Fitting a helical minibinder to an XRE-family regulator

The surface this binder covers is mostly helical: a hydrophobic patch of leucine, valine and phenylalanine side chains, bordered by charged residues, many of them arginines. It belongs to a Rhizomicrobium transcriptional regulator with an XRE-family helix-turn-helix domain. The binder has 66 residues and meets it with two helices.

Target sequence: MNSTQKNENTMKSAQGSGSSTDRRKRSRVLDAEVGQSIRQHRKSAKMTLQGLADRLGIAYQQVQKYETGVNRVGAGRLMEIAEILNIPVSSFFETGHDPEGHSDGEAVLMGRQLLTTFMKIKDPQKRKSALTYIRTLAESE

Starting binder: MSERERERRERRERDQEEAEDIFVDIAFKLYRLISGKGTPEERKRLKKDLLKRIDKLEEVIDELEQ

Computed backbone of the complex, before any changes:
Amino acid sequence: MNSTQKNENTMKSAQGSGSSTDRRKRSRVLDAEVGQSIRQHRKSAKMTLQGLADRLGIAYQQVQKYETGVNRVGAGRLMEIAEILNIPVSSFFETGHDPEGHSDGEAVLMGRQLLTTFMKIKDPQKRKSALTYIRTLAESE
Amino acid sequence: MSERERERRERRERDQEEAEDIFVDIAFKLYRLISGKGTPEERKRLKKDLLKRIDKLEEVIDELEQ
């Protein structure tokens, strides 16, 4: 029943122990950080999503899910990816030092949610209007 | 598959990845602005950089729609 709720007004149960909820959120943030690190290193190696997927023997959509943090990357799979990219596996854990200087997993999750939502807008004029709106708000601050 | 079809697929992939990267960068910059951290000069530069990324996103979106 609760799995069908999409409304953020639905109250999440406050269990009196916030540690399990905090741990779950932290885990998702960390998965997003690792996924973004994979993407950045793959792009630095000039490898396409399909190229990495082929070398791993999996569907390209699975690589995409790893890079977005939707699917958790196990340690063994992470070591395979490091080998394919010819980098130390420790490279994926150097958070805060990506090429743009941004490695906050919360920002990664937000950015991908913004992308997903934006791409649902099919009308090009509506897409442009959304960008104009964001620009206007940003300029007013 | 023809060479022309392969080139179109590869270009579409690059444009899609570029748009994804720009959105992630925009989210990073927005998150930092909302956090309130940084000197006034750092925040002003961040705002300017954010506006530049939005301009670039508009260009990439226009190319994807062609």
């Amino acid at each position: 029943m609760n799995s069908t709720q999409k409304n953020e007004n639905t109250m999440k149960s406050a269990q009196g122990s916030g540690s399990s909820t905090d741990r779950r959120k932290r885990s998702r943030v960390l998965d997003a950080e690792v996924g973004q690190s994979i993407r950045q290193h793959r792009k630095s190696a000039k490898m396409t999503l399909q190229g990495l997927a082929d070398r791993l023997g999996i569907a390209y959509q699975q690589v995409q899910k790893y890079e977005t943090g939707v699917n958790r990357v196990g340690a063994g799979r992470l070591m395979e990816i490091a080998e394919i990219l010819n980098i130390p596996v420790s490279s994926f854990f150097e958070t805060g030092h990506d090429p743009e200087g941004h490695s906050d997993g919360e920002a990664v999750l937000m950015g991908r949610q913004l992308l997903t939502t934006f791409m649902k807008i099919k009308d090009p004029q509506k897409r442009k209007s959304a960008l104009t709106y964001i620009r206007t708000l940003a300029e007013s601050e | 598959m023809s060479e022309r079809e392969r080139e179109r697929r590869e270009r579409r992939e690059r444009d899609q990845e570029e748009a994804e990267d720009i959105f992630v960068d925009i989210a990073f910059k927005l998150y930092r602005l909302i956090s309130g951290k940084g000197t006034p000069e750092e925040r002003k530069r961040l705002k300017k950089d954010l506006l530049k990324r939005i301009d670039k996103l508009e260009e990439v979106i226009d190319e994807l729609e062609q």

Every structure and binding outcome here comes from computation, with no experiment behind it. Each round mutates the best design so far, and its mutations are carried forward only if it ranks better. Mutated residues are always the binder's, and the residues they touch are the target's.

Round 1 puts tyrosine in place of Phe23, serine in place of Ala27 and valine in place of Leu51. Phe23 lies against target Leu114, Leu115 and Phe118, Ala27 against Met110, and Leu51 against Glu139. The variant ranks worse. It cannot be placed reliably on the target, so contacts offer no explanation.

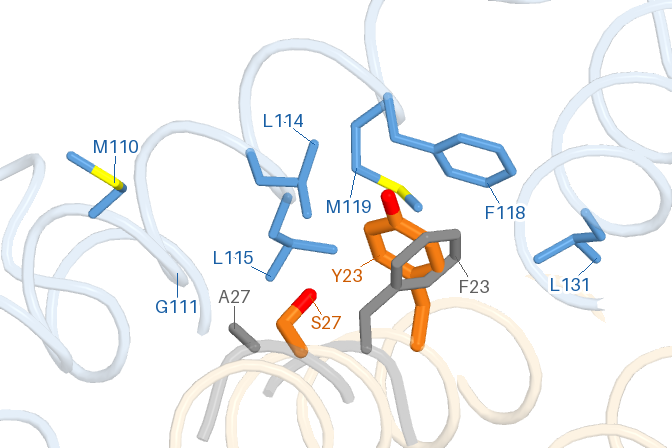
Tyrosine in place of Phe23 and serine in place of Ala27, with old side chains gray, new ones orange, and target residues, including Met110 and Phe118, blue. Dashes in these pictures mark polar contacts in a single prediction; the text goes by what most predictions agree on, which may be fewer bonds.

Round 2 tries phenylalanine in place of Val24, which touches target Val108, and glycine in place of Ala27, beside Met110. The result is a far better predicted binder, and both mutations stay. The ring reaches target Gln36, His102, Val108, Gly111 and Arg112, while binder Phe23 gains Leu131 and Ile134. Plausibly the ring fills empty space while glycine lets the helices settle together.

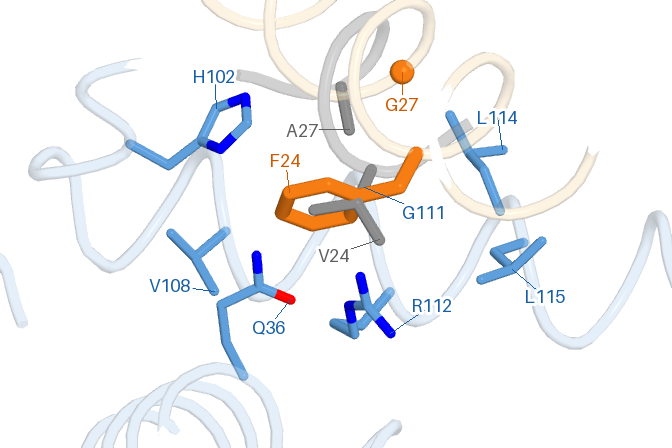
Phenylalanine in place of Val24 and glycine in place of Ala27, with target Val108, Gly111 and Arg112.

Round 3 brings alanine in place of Glu17, arginine in place of Lys47 and isoleucine in place of Leu50. Glu17 forms a salt bridge with target Arg42, Lys47 meets Glu139 and Glu141, and Leu50 touches Ala138. The set is predicted to impair binding. Ala17 meets target Tyr60, Arg47 hydrogen-bonds to the backbone of Ala138 and Glu141, and Ile50 only grazes Ala138. Salt bridges to target Arg39, Arg42 and Lys43 disappear, though the cause of the drop is unclear.

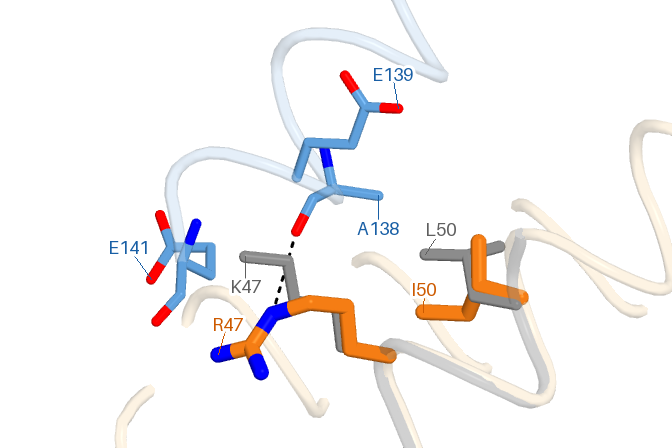
Arginine in place of Lys47 and isoleucine in place of Leu50, with target Ala138, Glu139 and Glu141.

Round 4 repeats alanine in place of Glu17, with serine in place of Thr39, a loop residue without lasting contact. The pair is predicted to be tolerated. The same salt bridges go, perhaps offset as binder Ala17 and Glu20 engage target Tyr60. That shifts suspicion for round 3 toward binder positions 47 and 50.

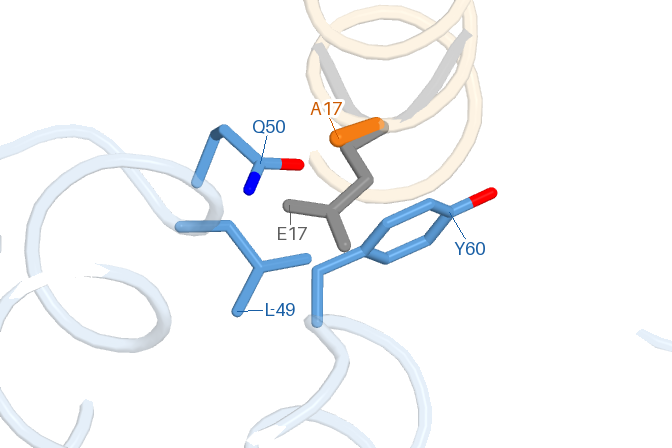
Alanine in place of Glu17, with target Leu49, Gln50 and Tyr60.

Round 5 has serine in place of Asp25, asparagine in place of Phe28 and tryptophan in place of Glu58. Asp25 hydrogen-bonds to target His102, Phe28 covers His102, Asp104, Ala107 and Val108, and Glu58 pairs with Arg135. This design ranks far worse. Ser25 loses the hydrogen bond, Asn28 keeps only His102 and Ala107, and Trp58 trades the salt bridge for contact with Lys128 and Leu131. Any of these losses could contribute.

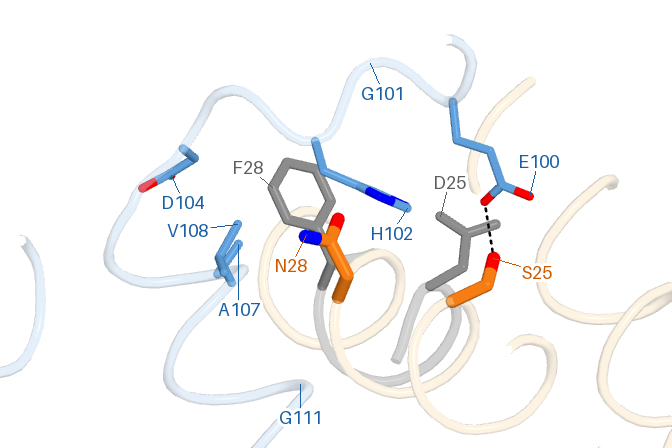
Asparagine in place of Phe28 and serine in place of Asp25, with target His102, Ala107 and Val108.

Round 6 combines alanine in place of Glu17, isoleucine in place of Phe23 and phenylalanine in place of Leu33. Glu17 pairs with target Arg42, Phe23 sits on the hydrophobic patch, and Leu33 touches Ala138 and Glu141. Together they are predicted to improve binding, and all are kept. Ala17 again meets target Tyr60, Ile23 holds Leu114, Leu115 and Phe118, and Phe33 retains leucine's partners. Since Ala17 seemed neutral earlier, a better fit at 23 or 33 is the likelier cause.

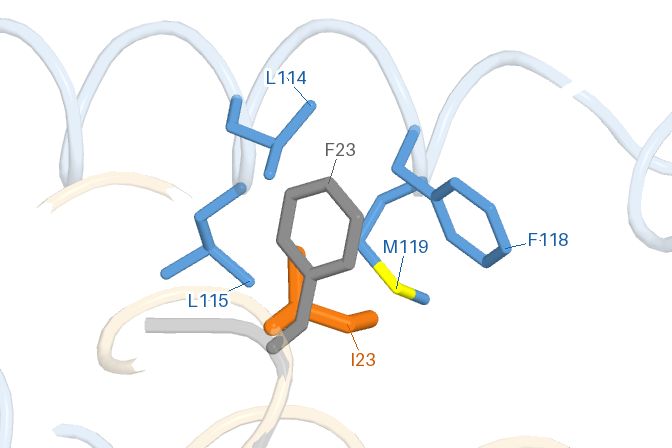
Isoleucine in place of Phe23, with target Leu114, Leu115 and Phe118.

Round 7 sets tryptophan in place of Phe24, tyrosine in place of Phe28 and tyrosine in place of Glu58. Both phenylalanines lie around target Val108, and Glu58 pairs with Arg135. The variant is a poorer predicted binder. Trp24 keeps the same partners, Tyr28 hydrogen-bonds to target Asp104, and Tyr58 to Thr132. These bonds may not repay the lost salt bridges from binder Glu58 to Arg135 and binder Asp25 to Lys43.

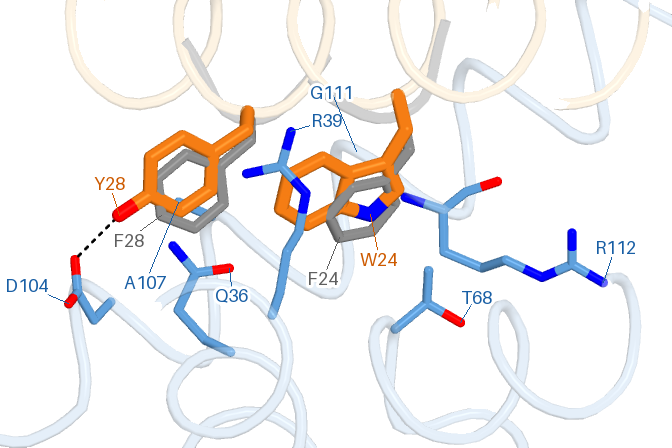
Tryptophan in place of Phe24 and tyrosine in place of Phe28, with target Arg39, Asp104 and Gly111.

Round 8 tests isoleucine in place of Leu50, on target Ala138, and glutamate in place of Asp62, which has no stable partner. The ranking hardly moves. Ile50 just brushes Ala138 and Glu62 stays free, hinting that Arg47, alone or in combination, was the liability in round 3.

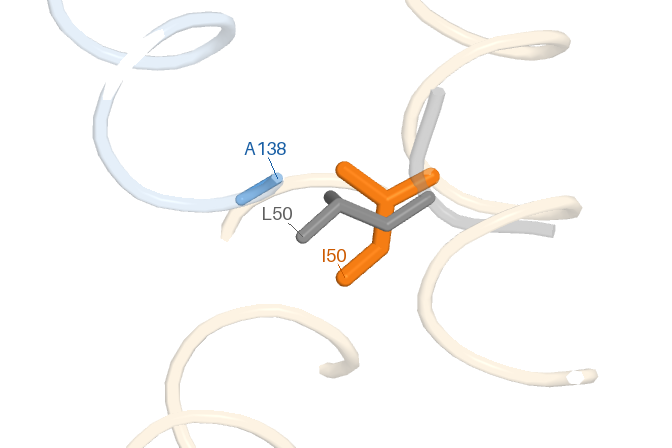
Isoleucine in place of Leu50, with target Ala138.

Round 9 uses serine in place of Phe33, which touches target Ala138 and Glu141, and valine in place of Ile54, which touches Ile134 and Arg135. Predicted binding is about the same. Ser33 lets go, while Val54 meets Leu131 and Arg135. The ring at 33 seems dispensable, which points tentatively to Ile23 in round 6.

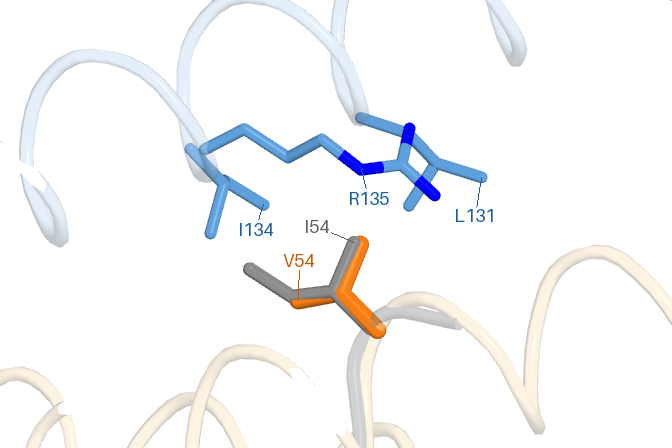
Valine in place of Ile54, with target Leu131, Ile134 and Arg135.

Round 10 introduces arginine in place of Leu51, tryptophan in place of Leu57 and aspartate in place of Glu58. The old residues line target Leu131, Arg135 and Glu139. The combination is predicted to be damaging. Trp57 reaches Phe118 and Met119, but Arg51 brings positive charge beside Arg135 just as the shorter Asp58 loses its salt bridge there, probably an unfavorable exchange.

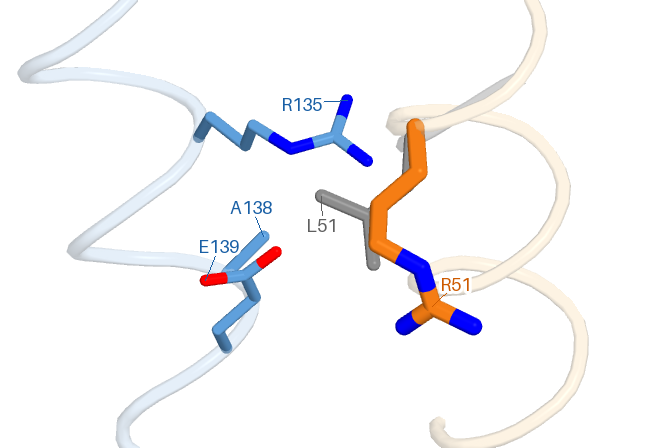
Arginine in place of Leu51, with target Arg135, Ala138 and Glu139.

Round 11 puts leucine in place of Gly27, which skims target Ala107, Met110, Gly111 and Leu114, and lysine in place of the unengaged Asp62. It yields a far poorer predicted binder. Leu27 contacts Leu114 and Leu115, while binder Ile23 loses the former and binder Glu20 the latter. With Lys62 still free, leucine probably acts as a wedge between closely spaced helices.

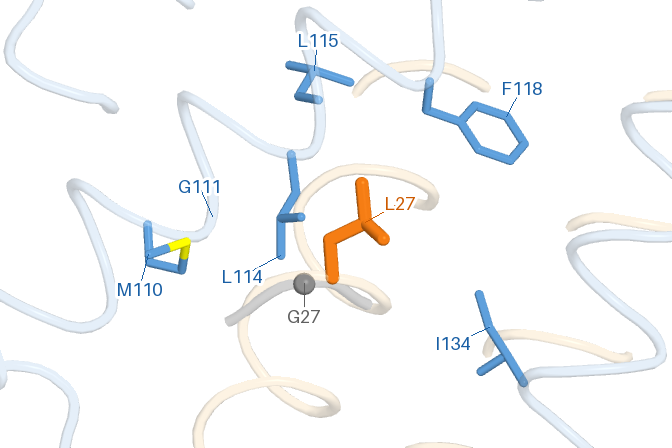
Leucine in place of Gly27, with target Gly111, Leu114 and Leu115.

Round 12 tries alanine in place of Glu20, which hydrogen-bonds to target Tyr60 and Gln64, and aspartate in place of Lys37, a loop residue on His102. The design ranks about level. Ala20 makes a backbone hydrogen bond with Gln64 and Asp37 loses contact, so neither original side chain appears essential.

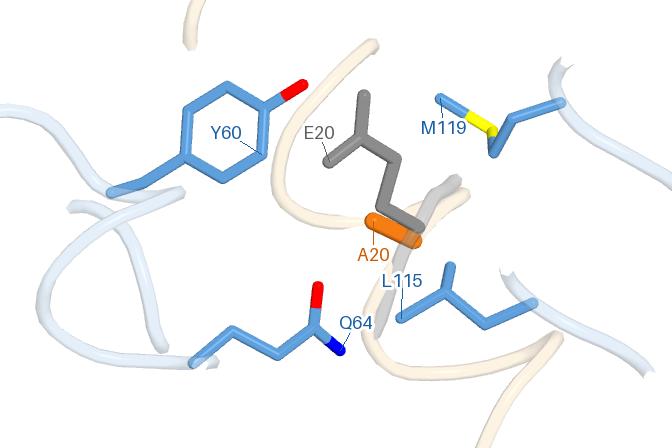
Alanine in place of Glu20, with target Tyr60 and Gln64.

Round 13 brings asparagine in place of Gln16, methionine in place of Phe33 and alanine in place of Asp55. Gln16 grazes target Tyr60 and Met119, Phe33 touches Ala138 and Glu141, and Asp55 pairs with Arg135. These mutations are predicted to be tolerated. Asn16 stays marginal, Met33 keeps the ring's partners, and Ala55 gives up its salt bridge, perhaps cheaply because binder Glu58 also pairs with Arg135.

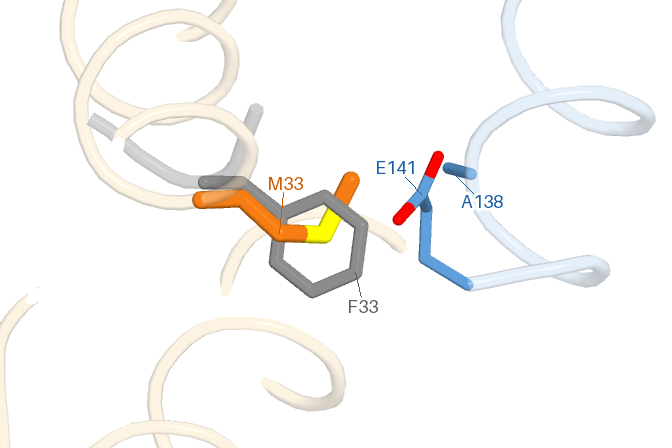
Methionine in place of Phe33, with target Ala138 and Glu141.

Round 14 has phenylalanine in place of Asp21, leucine in place of Ile23 and phenylalanine in place of Leu30. Asp21 bridges target Arg39 and Arg42, Ile23 occupies the hydrophobic patch, and Leu30 brushes Ile134. The variant ranks far worse. The binder shifts, with Phe21 on target Phe93, Leu23 adding Met119, and Phe30 on Ile134 and Leu137. Lost charge pairing or added bulk may be responsible.

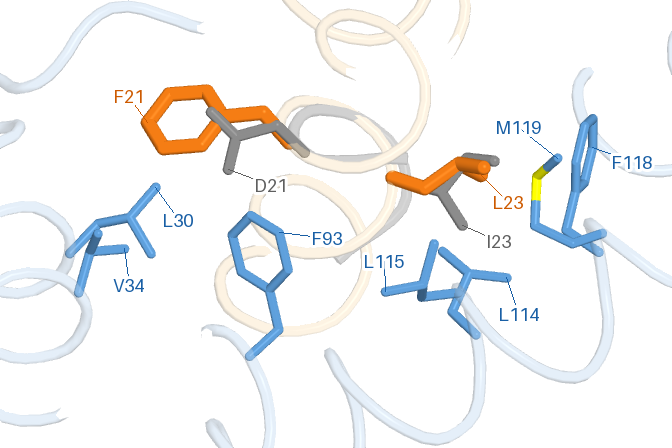
Leucine in place of Ile23 and phenylalanine in place of Asp21, with target Phe93, Leu115 and Phe118.

Round 15 tests tryptophan in place of Asp21, threonine in place of Phe33 and glutamate in place of Asp55. Both aspartates pair with target arginines, and Phe33 lies by Ala138. The changes are predicted to impair binding. Trp21 rests on Gln36, Arg39, Glu67 and Thr68 without salt bridges, while Thr33 and Glu55 largely disengage. Positions 33 and 55 have tolerated such losses, so removing Asp21 is the likeliest cause.

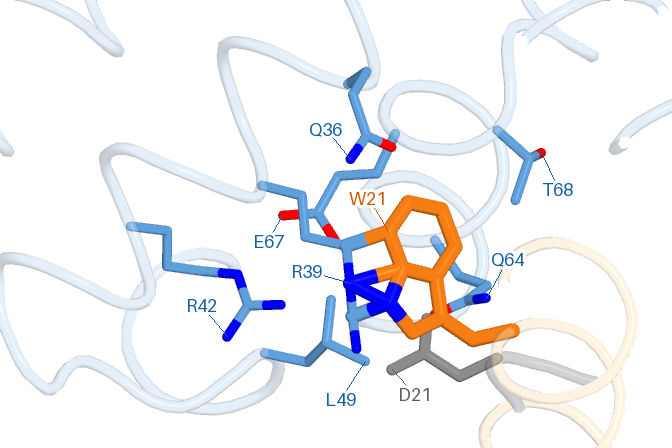
Tryptophan in place of Asp21, with target Arg39, Arg42 and Glu67.

Round 16 sets alanine in place of Asp21, phenylalanine in place of Tyr31 and methionine in place of Phe33. Tyr31 lies on target Glu106, Ala107 and Met110, and the others have the partners just described. This design ranks worse. Phe31 and Met33 preserve their contacts, but Ala21 scarcely reaches Arg39 and the binder shifts. Small and large replacements at 21 both accompany a decline, suggesting that its charge matters.

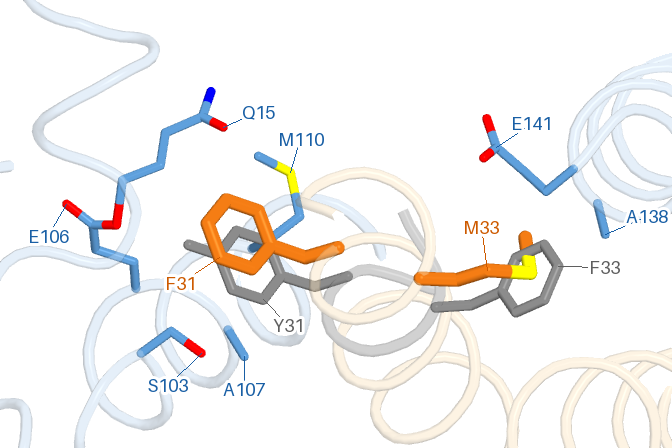
Phenylalanine in place of Tyr31 and methionine in place of Phe33, with target Glu106, Met110 and Ala138.

Round 17 introduces methionine in place of Gln16, methionine in place of Ala19 and asparagine in place of Tyr31. Gln16 grazes target Tyr60 and Met119, Ala19 has no regular partner, and Tyr31 covers Glu106, Ala107 and Met110. The set is predicted to be advantageous and is carried forward. Met16 remains marginal, Met19 reaches Met119 and Arg127, and Asn31 keeps tyrosine's partners while hydrogen-bonding to the backbone of Ala107. Either gain could explain the improvement.

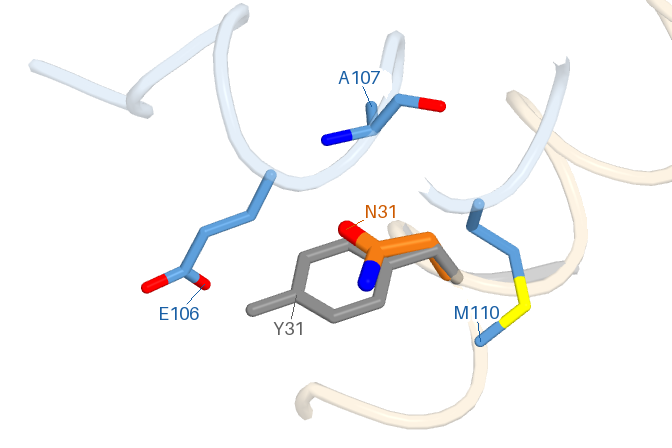
Asparagine in place of Tyr31, with target Glu106, Ala107 and Met110.

Round 18 uses glutamate in place of Gly27, close to target Gly111, and phenylalanine in place of Asn31, which bonds to Ala107. The result is a far poorer predicted binder. No dependable bound arrangement emerges, so crowding at 27 is only an inference from round 11.

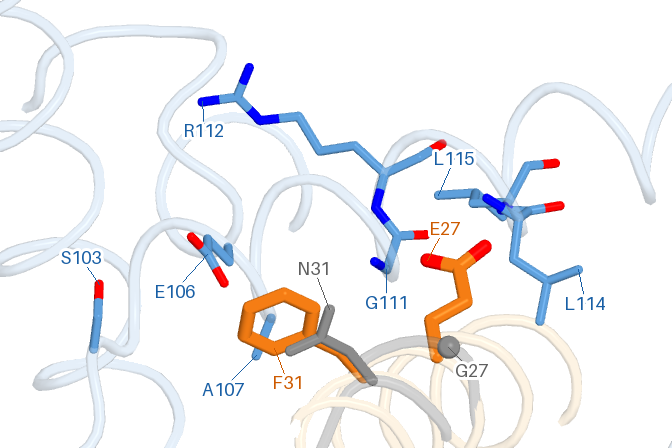
Phenylalanine in place of Asn31 and glutamate in place of Gly27, with target Ala107, Gly111 and Leu114.

Round 19 puts glutamine in place of Met19, alanine in place of Glu20 and lysine in place of Arg32. Met19 touches target Met119 and Arg127, Glu20 bonds to Tyr60 and Gln64, and Arg32 pairs with Asp104. The ranking is essentially unchanged. Gln19 hydrogen-bonds to Arg127, Ala20 makes a backbone hydrogen bond with Gln64, and Lys32 preserves the salt bridge, so the replacements probably do comparable work.

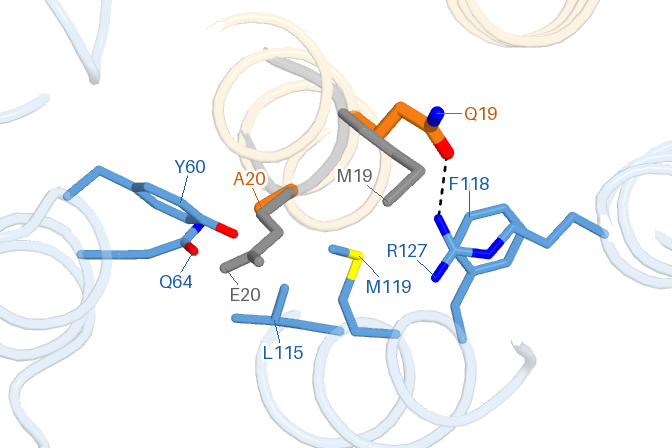
Alanine in place of Glu20 and glutamine in place of Met19, with target Gln64, Met119 and Arg127.

The best design overall comes from round 17 and is a far better predicted binder than the start, with a confidently modelled interface. Its new residues are Met16, Ala17, Met19, Ile23, Phe24, Gly27, Asn31 and Phe33.

Final binder: MSERERERRERRERDMAEMEDIIFDIGFKLNRFISGKGTPEERKRLKKDLLKRIDKLEEVIDELEQ

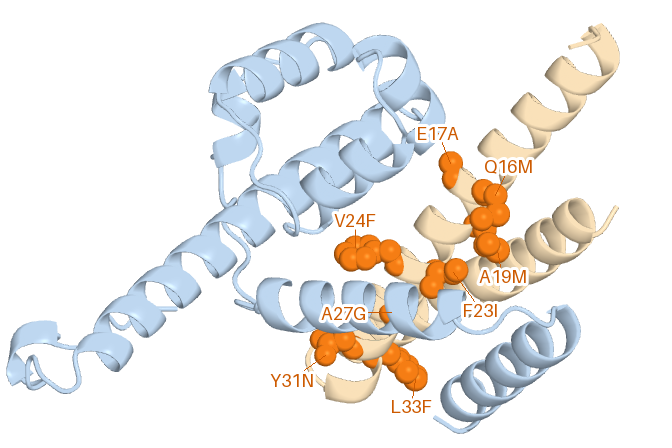
The whole final complex, with the target pale blue, the binder pale orange, and side chains that differ from the start as orange spheres.

The predictions favor a hydrophobic center on the binder's first helix: isoleucine at 23 against target Leu114, Leu115 and Phe118, phenylalanines at 24 and 28 around Val108, and glycine at 27 opposite Gly111. Beside it, they favor aspartate at 21 for target Arg39 and Arg42, asparagine at 31 for the backbone of Ala107, and a side chain at 19 long enough to reach Arg127. On the second helix, they favor keeping aliphatic residues at 51, 54 and 57, and glutamate at 58 for target Arg135. Binder positions 17, 20, 33 and 55 appear more forgiving.

Because mutations came in groups, these preferences are inferences. The predictions argue most consistently against adding bulk at binder position 27, removing the acid at 21, or giving up the salt bridge at 58, even in exchange for new packing.